User: The target is a DUF433 domain-containing protein from Jiangella.

Target sequence: MCVCHPWHTEGVNGFDRITIEPGKMGGQPCIRGHRLTVEHLLRLIGAGWSLEQVQEEFPFIEAADLQQAIAYASFSVREFHLPVKQSA

Starting minibinder: SIEHFLIGLKAIIQLLKSQGKKELAEKAEKVYEFLEKYDDDELSEEMKEKFIKIFEYFADNDEEFEKALDELLEMLS

Structure prediction before any mutation:
Amino acid sequence: MCVCHPWHTEGVNGFDRITIEPGKMGGQPCIRGHRLTVEHLLRLIGAGWSLEQVQEEFPFIEAADLQQAIAYASFSVREFHLPVKQSA
Amino acid sequence: SIEHFLIGLKAIIQLLKSQGKKELAEKAEKVYEFLEKYDDDELSEEMKEKFIKIFEYFADNDEEFEKALDELLEMLS
Repeated sequence: MCVCHPWHTEGVNGFDRITIEPGKMGGQPCIRGHRLTVEHLLRLIGAGWSLEQVQEEFPFIEAADLQQAIAYASFSVREFHLPVKQSA
Repeated sequence: SIEHFLIGLKAIIQLLKSQGKKELAEKAEKVYEFLEKYDDDELSEEMKEKFIKIFEYFADNDEEFEKALDELLEMLS
């Protein structure tokens, strides 16, 4: 049903809650097009923030977003395994 | 980079604690403490593969996640 803009749809690698937009947050992966990066979300959680505390600052956040953000971190680790950046 | 491993792992630790999964959280904390001592150049390819599996399994399956932590703890300790 929702076929959003190409840079908002499918997400990265099947993560439909992770979006990458050139010019937004430096091109870093964000949560569903909002101005909250995956990295920032994970840093808040790692600092001891509960999901409720995160939602106070970012009311749009859902538990599923957090689950996908963590799983997306594994994809970021895979990028470190590549011998060269494909674009380089 | 190790920074990305640490960021993701720290988040996992806090989530495990919030879910009452203390044993898993303790295992993940030990992994974090060991990983903190490594530089990017010190990670073997085998260790990197194990870390990737940990993040993948956390999203999919807690049972596989625990097994991956056990294996990684043995490698790091």

Advisor: All structures and binding outcomes here are computed predictions, not measurements.

User: If we swap the binder's serine 1 to valine, phenylalanine 58 to tyrosine and alanine 59 to lysine, should we expect improvement?

Advisor: No, expect a decline. Originally, Phe58 rests against target Ile70, while Ser1 and Ala59 graze target Phe80 and Gln67, respectively. The mutant has no reliable modelled placement, so contacts cannot identify a culprit. The starting design remains the current lead.

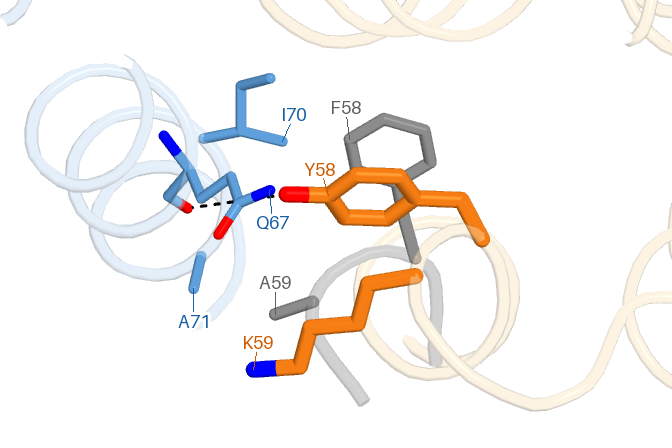
Phenylalanine 58 to tyrosine and alanine 59 to lysine near target Gln67 and Ile70, with old side chains gray, new ones orange and target residues blue. These views use one predicted model apiece and draw its polar contacts as dashes; the description keeps to bonds found in a majority of the models.

User: With glycine 8 to alanine, serine 18 to arginine and phenylalanine 34 to isoleucine, would you call the binder stronger or weaker?

Advisor: Stronger, by prediction, and all three swaps carry forward. In the first helix, Arg18 reaches target Ser50, where serine had no lasting contact. Ala8 keeps glycine's light touch on target Leu42 and also brushes Ala73. Position 34, in the second helix, has no stable target contact either way. Arginine's reach may help, but its effect is not isolated.

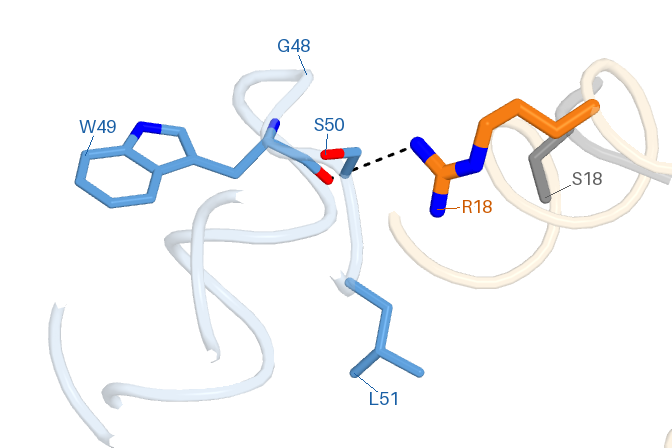
Serine 18 to arginine near target Gly48, Trp49 and Ser50.

User: Does phenylalanine 55 to leucine compromise binding relative to the current lead?

Advisor: No, it's a predicted improvement, and it is kept. Both side chains sit against target Ala73 and Ser74 from the third helix. Elsewhere, binder His4 now meets target Ser76, binder Phe51 meets target Val77, and binder Glu56 hydrogen-bonds to target Ser74. The smaller leucine may let the helices settle closer.

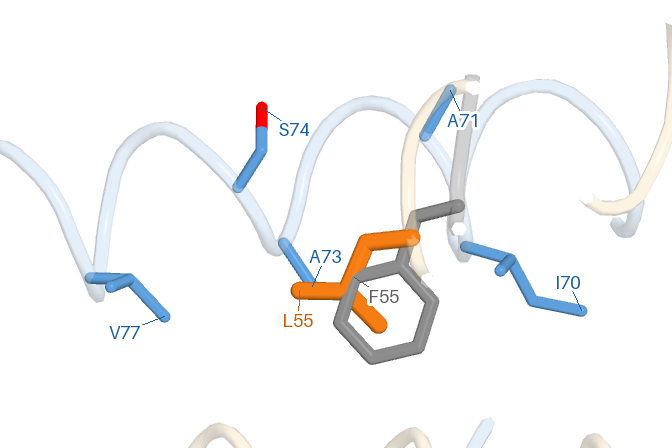
Phenylalanine 55 to leucine opposite target Ala73 and Ser74.

User: Should we expect a gain from phenylalanine 5 to tyrosine, alanine 11 to phenylalanine and arginine 18 to methionine?

Advisor: No, expect a steep decline, with no dependable bound structure. In the current lead, Phe5 skims target Val77, Ala11 nestles against target Leu42 and Ile45, and Arg18 touches target Ser50 and hydrogen-bonds to the Gly48 backbone. A ring at 11 could crowd its site, and methionine cannot make arginine's bond, though neither cause is established.

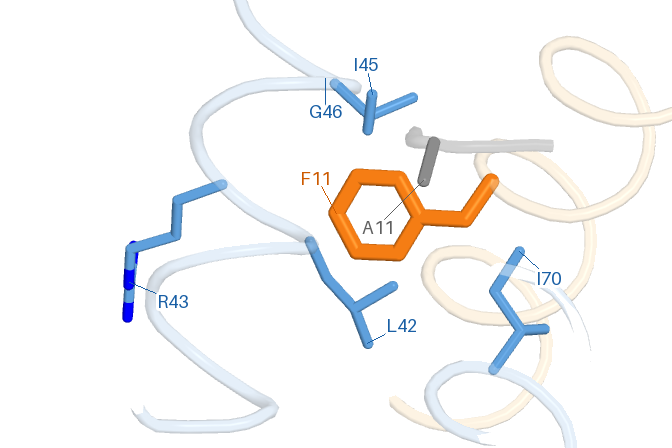
Alanine 11 to phenylalanine beside target Leu42 and Ile45.

User: Would lysine 10 to arginine, glutamine 14 to asparagine and leucine 55 to valine make a stronger or weaker binder?

Advisor: Weaker, as modelled. Arg10 preserves the contact with target Gly46. Asn14 trades glutamine's packing along target Ile45, Gly46 and Gly48 for a hydrogen bond to the Ile45 backbone. Val55 keeps target Ser74 but shifts from Ala73 to Ile70 and Ala71. Binder Arg18 and Glu56 lose their hydrogen bonds, suggesting that the shorter side chains alter the fit.

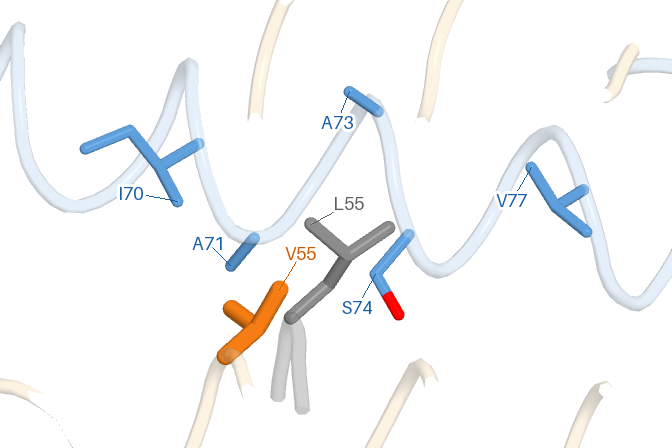
Leucine 55 to valine near target Ile70, Ala71 and Ser74.

User: Do alanine 11 to isoleucine, lysine 48 to tryptophan and phenylalanine 58 to tryptophan compromise binding?

Advisor: Yes, severely, according to the prediction. Beforehand, Ala11 contacts target Leu42 and Ile45, Lys48 lies along target Phe80 and His81, and Phe58 covers target Ile70. Every swap adds bulk, so crowding is plausible, but the mutant cannot be placed well enough to check.

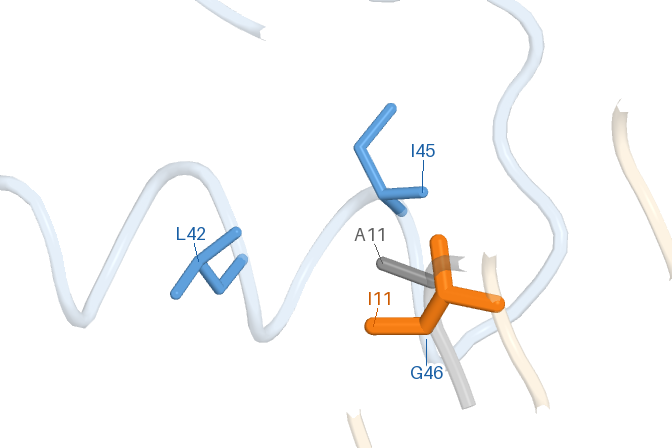
Alanine 11 to isoleucine near target Leu42, Ile45 and Gly46.

User: If we introduce alanine 11 to threonine, isoleucine 52 to leucine and leucine 55 to tyrosine, should the binder improve?

Advisor: No, expect a large decline. The current lead sets Ala11 against target Leu42 and Ile45, Ile52 against target Ser74, Val77 and Arg78, and Leu55 against target Ala73 and Ser74. The mutant's contacts are uncertain. Tyrosine restores a ring where leucine outperforms phenylalanine, making it a suspect, though an unproven one.

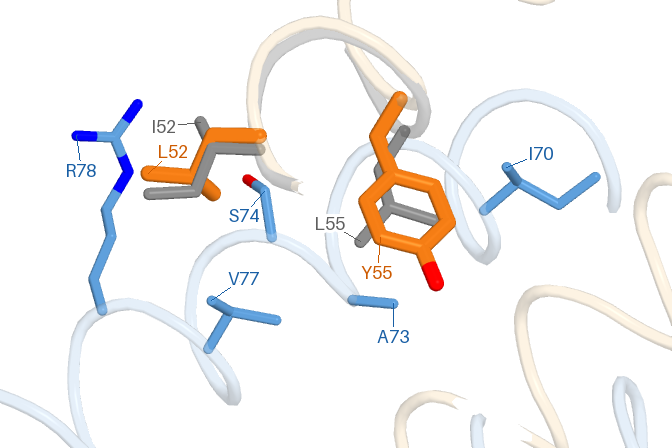
Leucine 55 to tyrosine and isoleucine 52 to leucine, overlaid on the earlier design's pose near target Ala73, Ser74 and Val77.

User: Is the binder stronger or weaker with glutamate 3 to arginine?

Advisor: Neither; predicted binding is comparable, so Glu3 stays. This first-helix glutamate forms a salt bridge with target Arg43. Arginine pairs with target Glu39 instead, while sitting near the positive Arg43. Exchanging one charge pair for another apparently brings no net benefit.

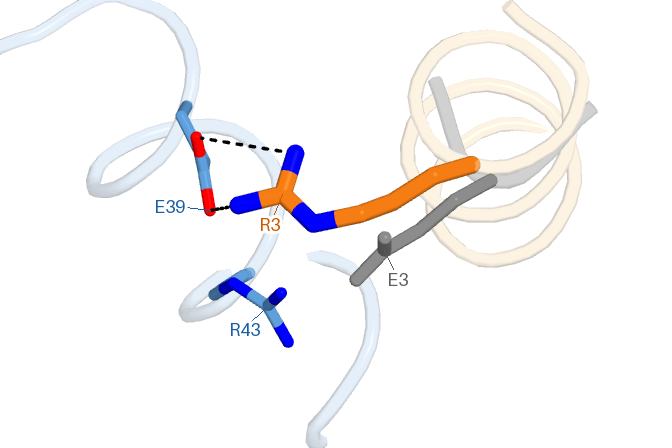
Glutamate 3 to arginine near target Glu39 and Arg43.

User: Does alanine 8 to isoleucine compromise binding?

Advisor: Yes, modelled binding suffers. Alanine only brushes target Leu42 and Ala73, whereas isoleucine presses on Ala73. However, binder Leu55 loses that same partner, and binder His4 and Phe51 lose target Ser76 and Val77. The larger side chain may act as a wedge, gaining contact at its neighbors' expense.

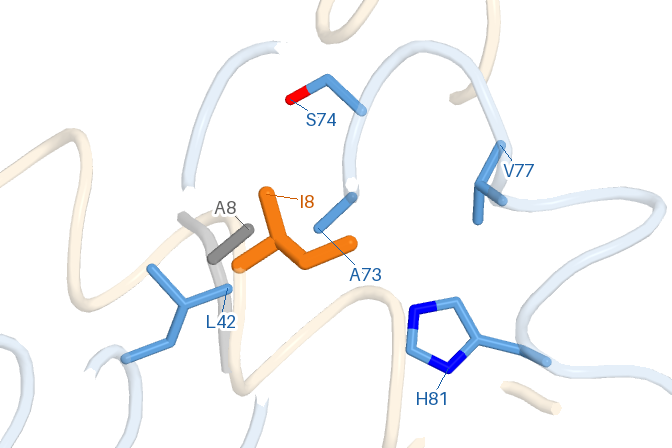
Alanine 8 to isoleucine near target Leu42, Ala73 and Val77.

User: Should serine 1 to leucine, aspartate 40 to alanine and phenylalanine 58 to alanine improve things?

Advisor: No, expect a decline. At the binder's tip, Leu1 adds target Val77 and Leu82 to serine's Phe80 contact. Loop residue 40 loses its faint touch on target Phe80, and Ala58 scarcely reaches target Ile70. New contacts appear around target Arg78 and Leu82, but binder Glu3 loses its salt bridge. These peripheral gains may not repay the lost hydrophobic cover on Ile70.

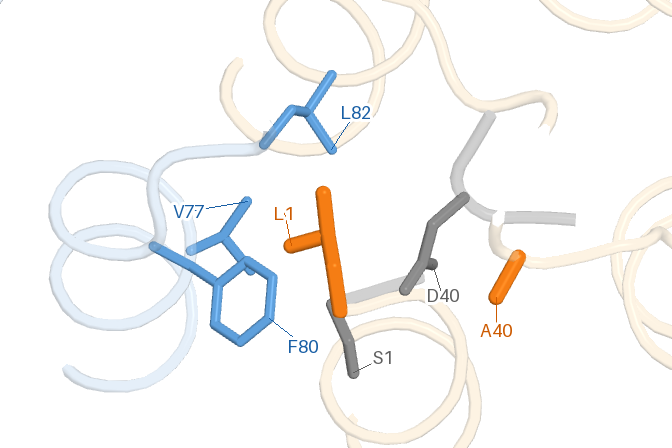
Serine 1 to leucine and aspartate 40 to alanine near target Val77, Phe80 and Leu82.

User: Would you call the result of glutamate 42 to glutamine, glutamate 49 to aspartate and glutamate 56 to glutamine stronger or weaker?

Advisor: Much stronger in the prediction, and this mutant becomes the current lead. Gln56 keeps the packing and hydrogen bond with target Ser74 but gives up a salt bridge to Arg78. Binder position 49, previously unengaged, now pairs with that arginine, as does binder Glu45. Binder Ser1 gains a backbone hydrogen bond with target Val77, while loop position 42 still has no consistent partner. The acids may now suit Arg78 better, although no swap earns sole credit.

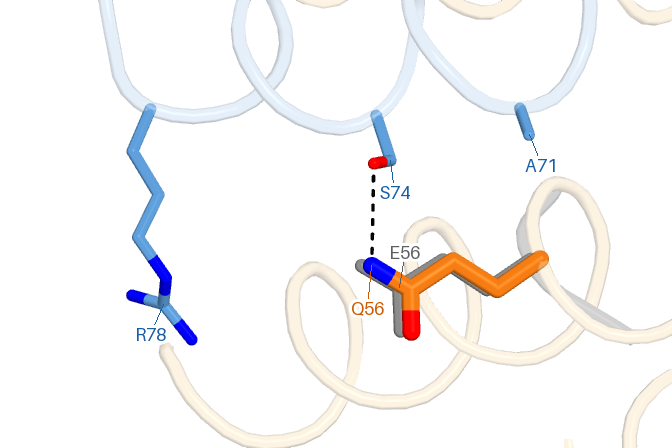
Glutamate 56 to glutamine beside target Ser74 and Arg78.

User: Does glutamate 45 to tyrosine compromise binding relative to the current lead?

Advisor: Yes, it is predicted to. Tyrosine forfeits the salt bridge to target Arg78 and finds no replacement. Binder Lys48 and Asp49 also lose that arginine, and binder Ser1 loses its bond to target Val77. The negative charge probably helps hold this arrangement together.

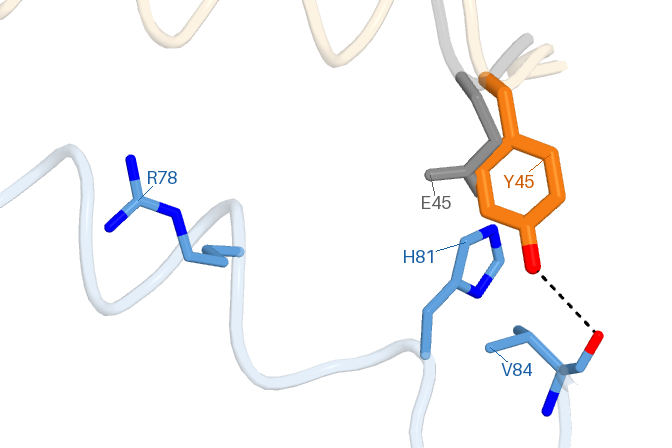
Glutamate 45 to tyrosine near target Arg78 and His81.

User: With alanine 11 to threonine, lysine 48 to methionine and phenylalanine 51 to methionine, should we expect improvement?

Advisor: Yes, improvement is expected, and all three carry forward. Thr11 retains target Leu42 and Ile45, reaches Ile70 and hydrogen-bonds to the Leu42 backbone. Like their predecessors, Met48 contacts target Val77 and Arg78, and Met51 contacts Val77, against which binder Phe5 now also settles. Threonine's compact shape and hydroxyl look useful, but the methionines may contribute. The earlier threonine mutant's decline may therefore reflect its companion swaps.

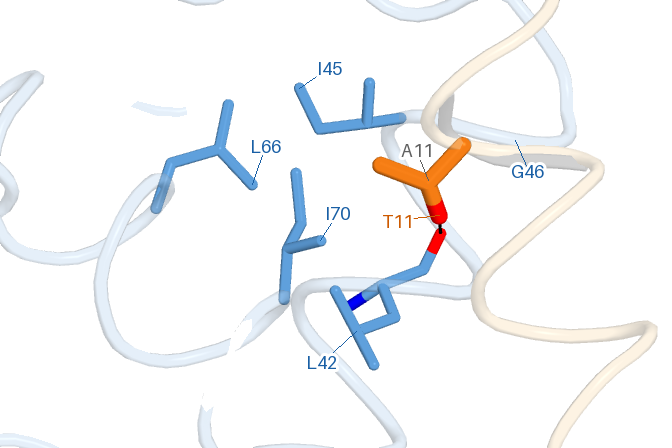
Alanine 11 to threonine near target Leu42, Ile45 and Ile70.

User: Would leucine 55 to asparagine leave the binder stronger or weaker?

Advisor: Far weaker, as computed. Asn55 keeps target Ser74 but exchanges Ala73 for Ile70. Binder His4, Gln14 and Asp40 lose target Ser76, Gly48 and Phe80, respectively. Asparagine is roughly leucine's size, so the likely cost is burying a polar amide without a hydrogen-bond partner.

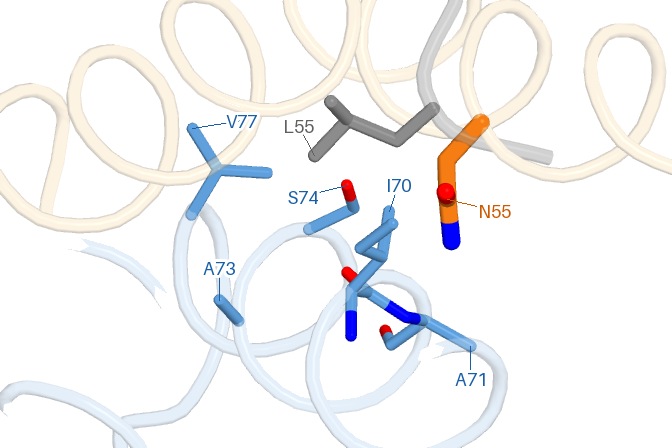
Leucine 55 to asparagine near target Ile70, Ala73 and Ser74.

User: Do arginine 18 to histidine, glutamate 45 to leucine and leucine 55 to isoleucine compromise binding?

Advisor: Yes, predicted binding falls sharply, and no trustworthy complex emerges. Histidine lacks arginine's reach toward target Gly48 and Ser50, leucine cannot form the salt bridge to target Arg78, and isoleucine presents a different shape to target Ala73 and Ser74. Any of these could matter.

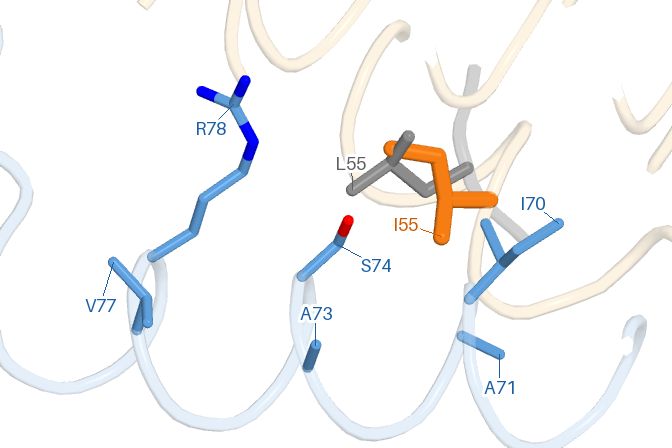
Leucine 55 to isoleucine near target Ala73, Ser74 and Val77.

User: Should isoleucine 52 to methionine improve the binder?

Advisor: No, expect no meaningful change, so Ile52 stays. Both side chains lie against target Ser74, Val77 and Arg78, suggesting that this third-helix site accepts either hydrophobic shape.

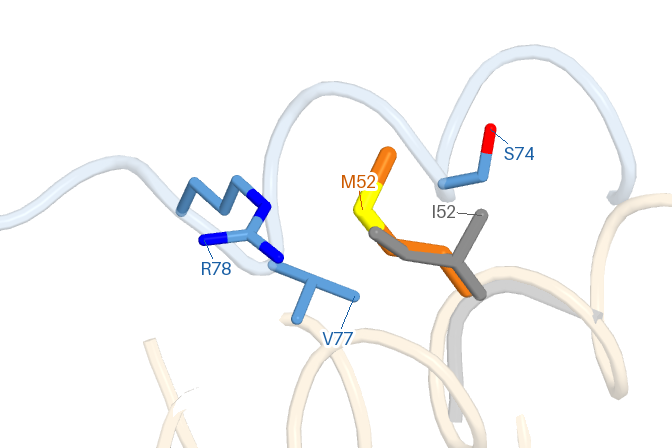
Isoleucine 52 to methionine beside target Ser74, Val77 and Arg78.

User: Which design comes out best overall?

Advisor: The mutant that brings in Thr11, Met48 and Met51, which is predicted to bind far better than the start. It also inherits Ala8, Arg18, Ile34, Gln42, Asp49, Leu55 and Gln56.

Final sequence: SIEHFLIALKTIIQLLKRQGKKELAEKAEKVYEILEKYDDDQLSEEMMDKMIKILQYFADNDEEFEKALDELLEMLS

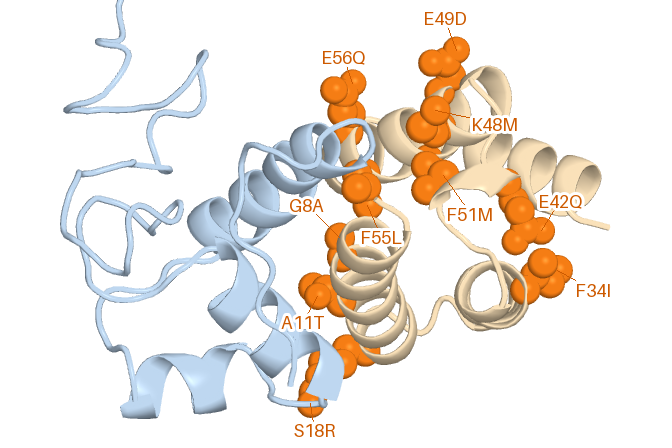
The final complex, with the target pale blue, the binder pale orange and side chains that differ from the start as orange spheres.

User: What does this target want from a binder?

Advisor: The predictions favor two closely fitted helices. On the binder's first helix, hydrophobic Ile7, Ile12 and Leu15 cover the target patch of Leu42, Ile45, Leu66 and Ile70. Small residues suit binder positions 8 and 11, while the longer, polar Gln14 and Arg18 reach the target loop around Gly48.

On the third helix, they favor leucine at 55 against target Ala73 and Ser74, phenylalanine at 58 over target Ile70, and nonpolar side chains at 48, 51 and 52 around target Val77. Acids at 45 and 49 pair with target Arg78, and glutamine at 56 hydrogen-bonds to target Ser74.

Single swaps argue against a bulky residue at binder position 8, a ring or polar amide at 55, and losing the acid at 45. Bulk at 11 and shorter side chains at 14 or 58 also look unfavorable, though that evidence comes only from combined swaps.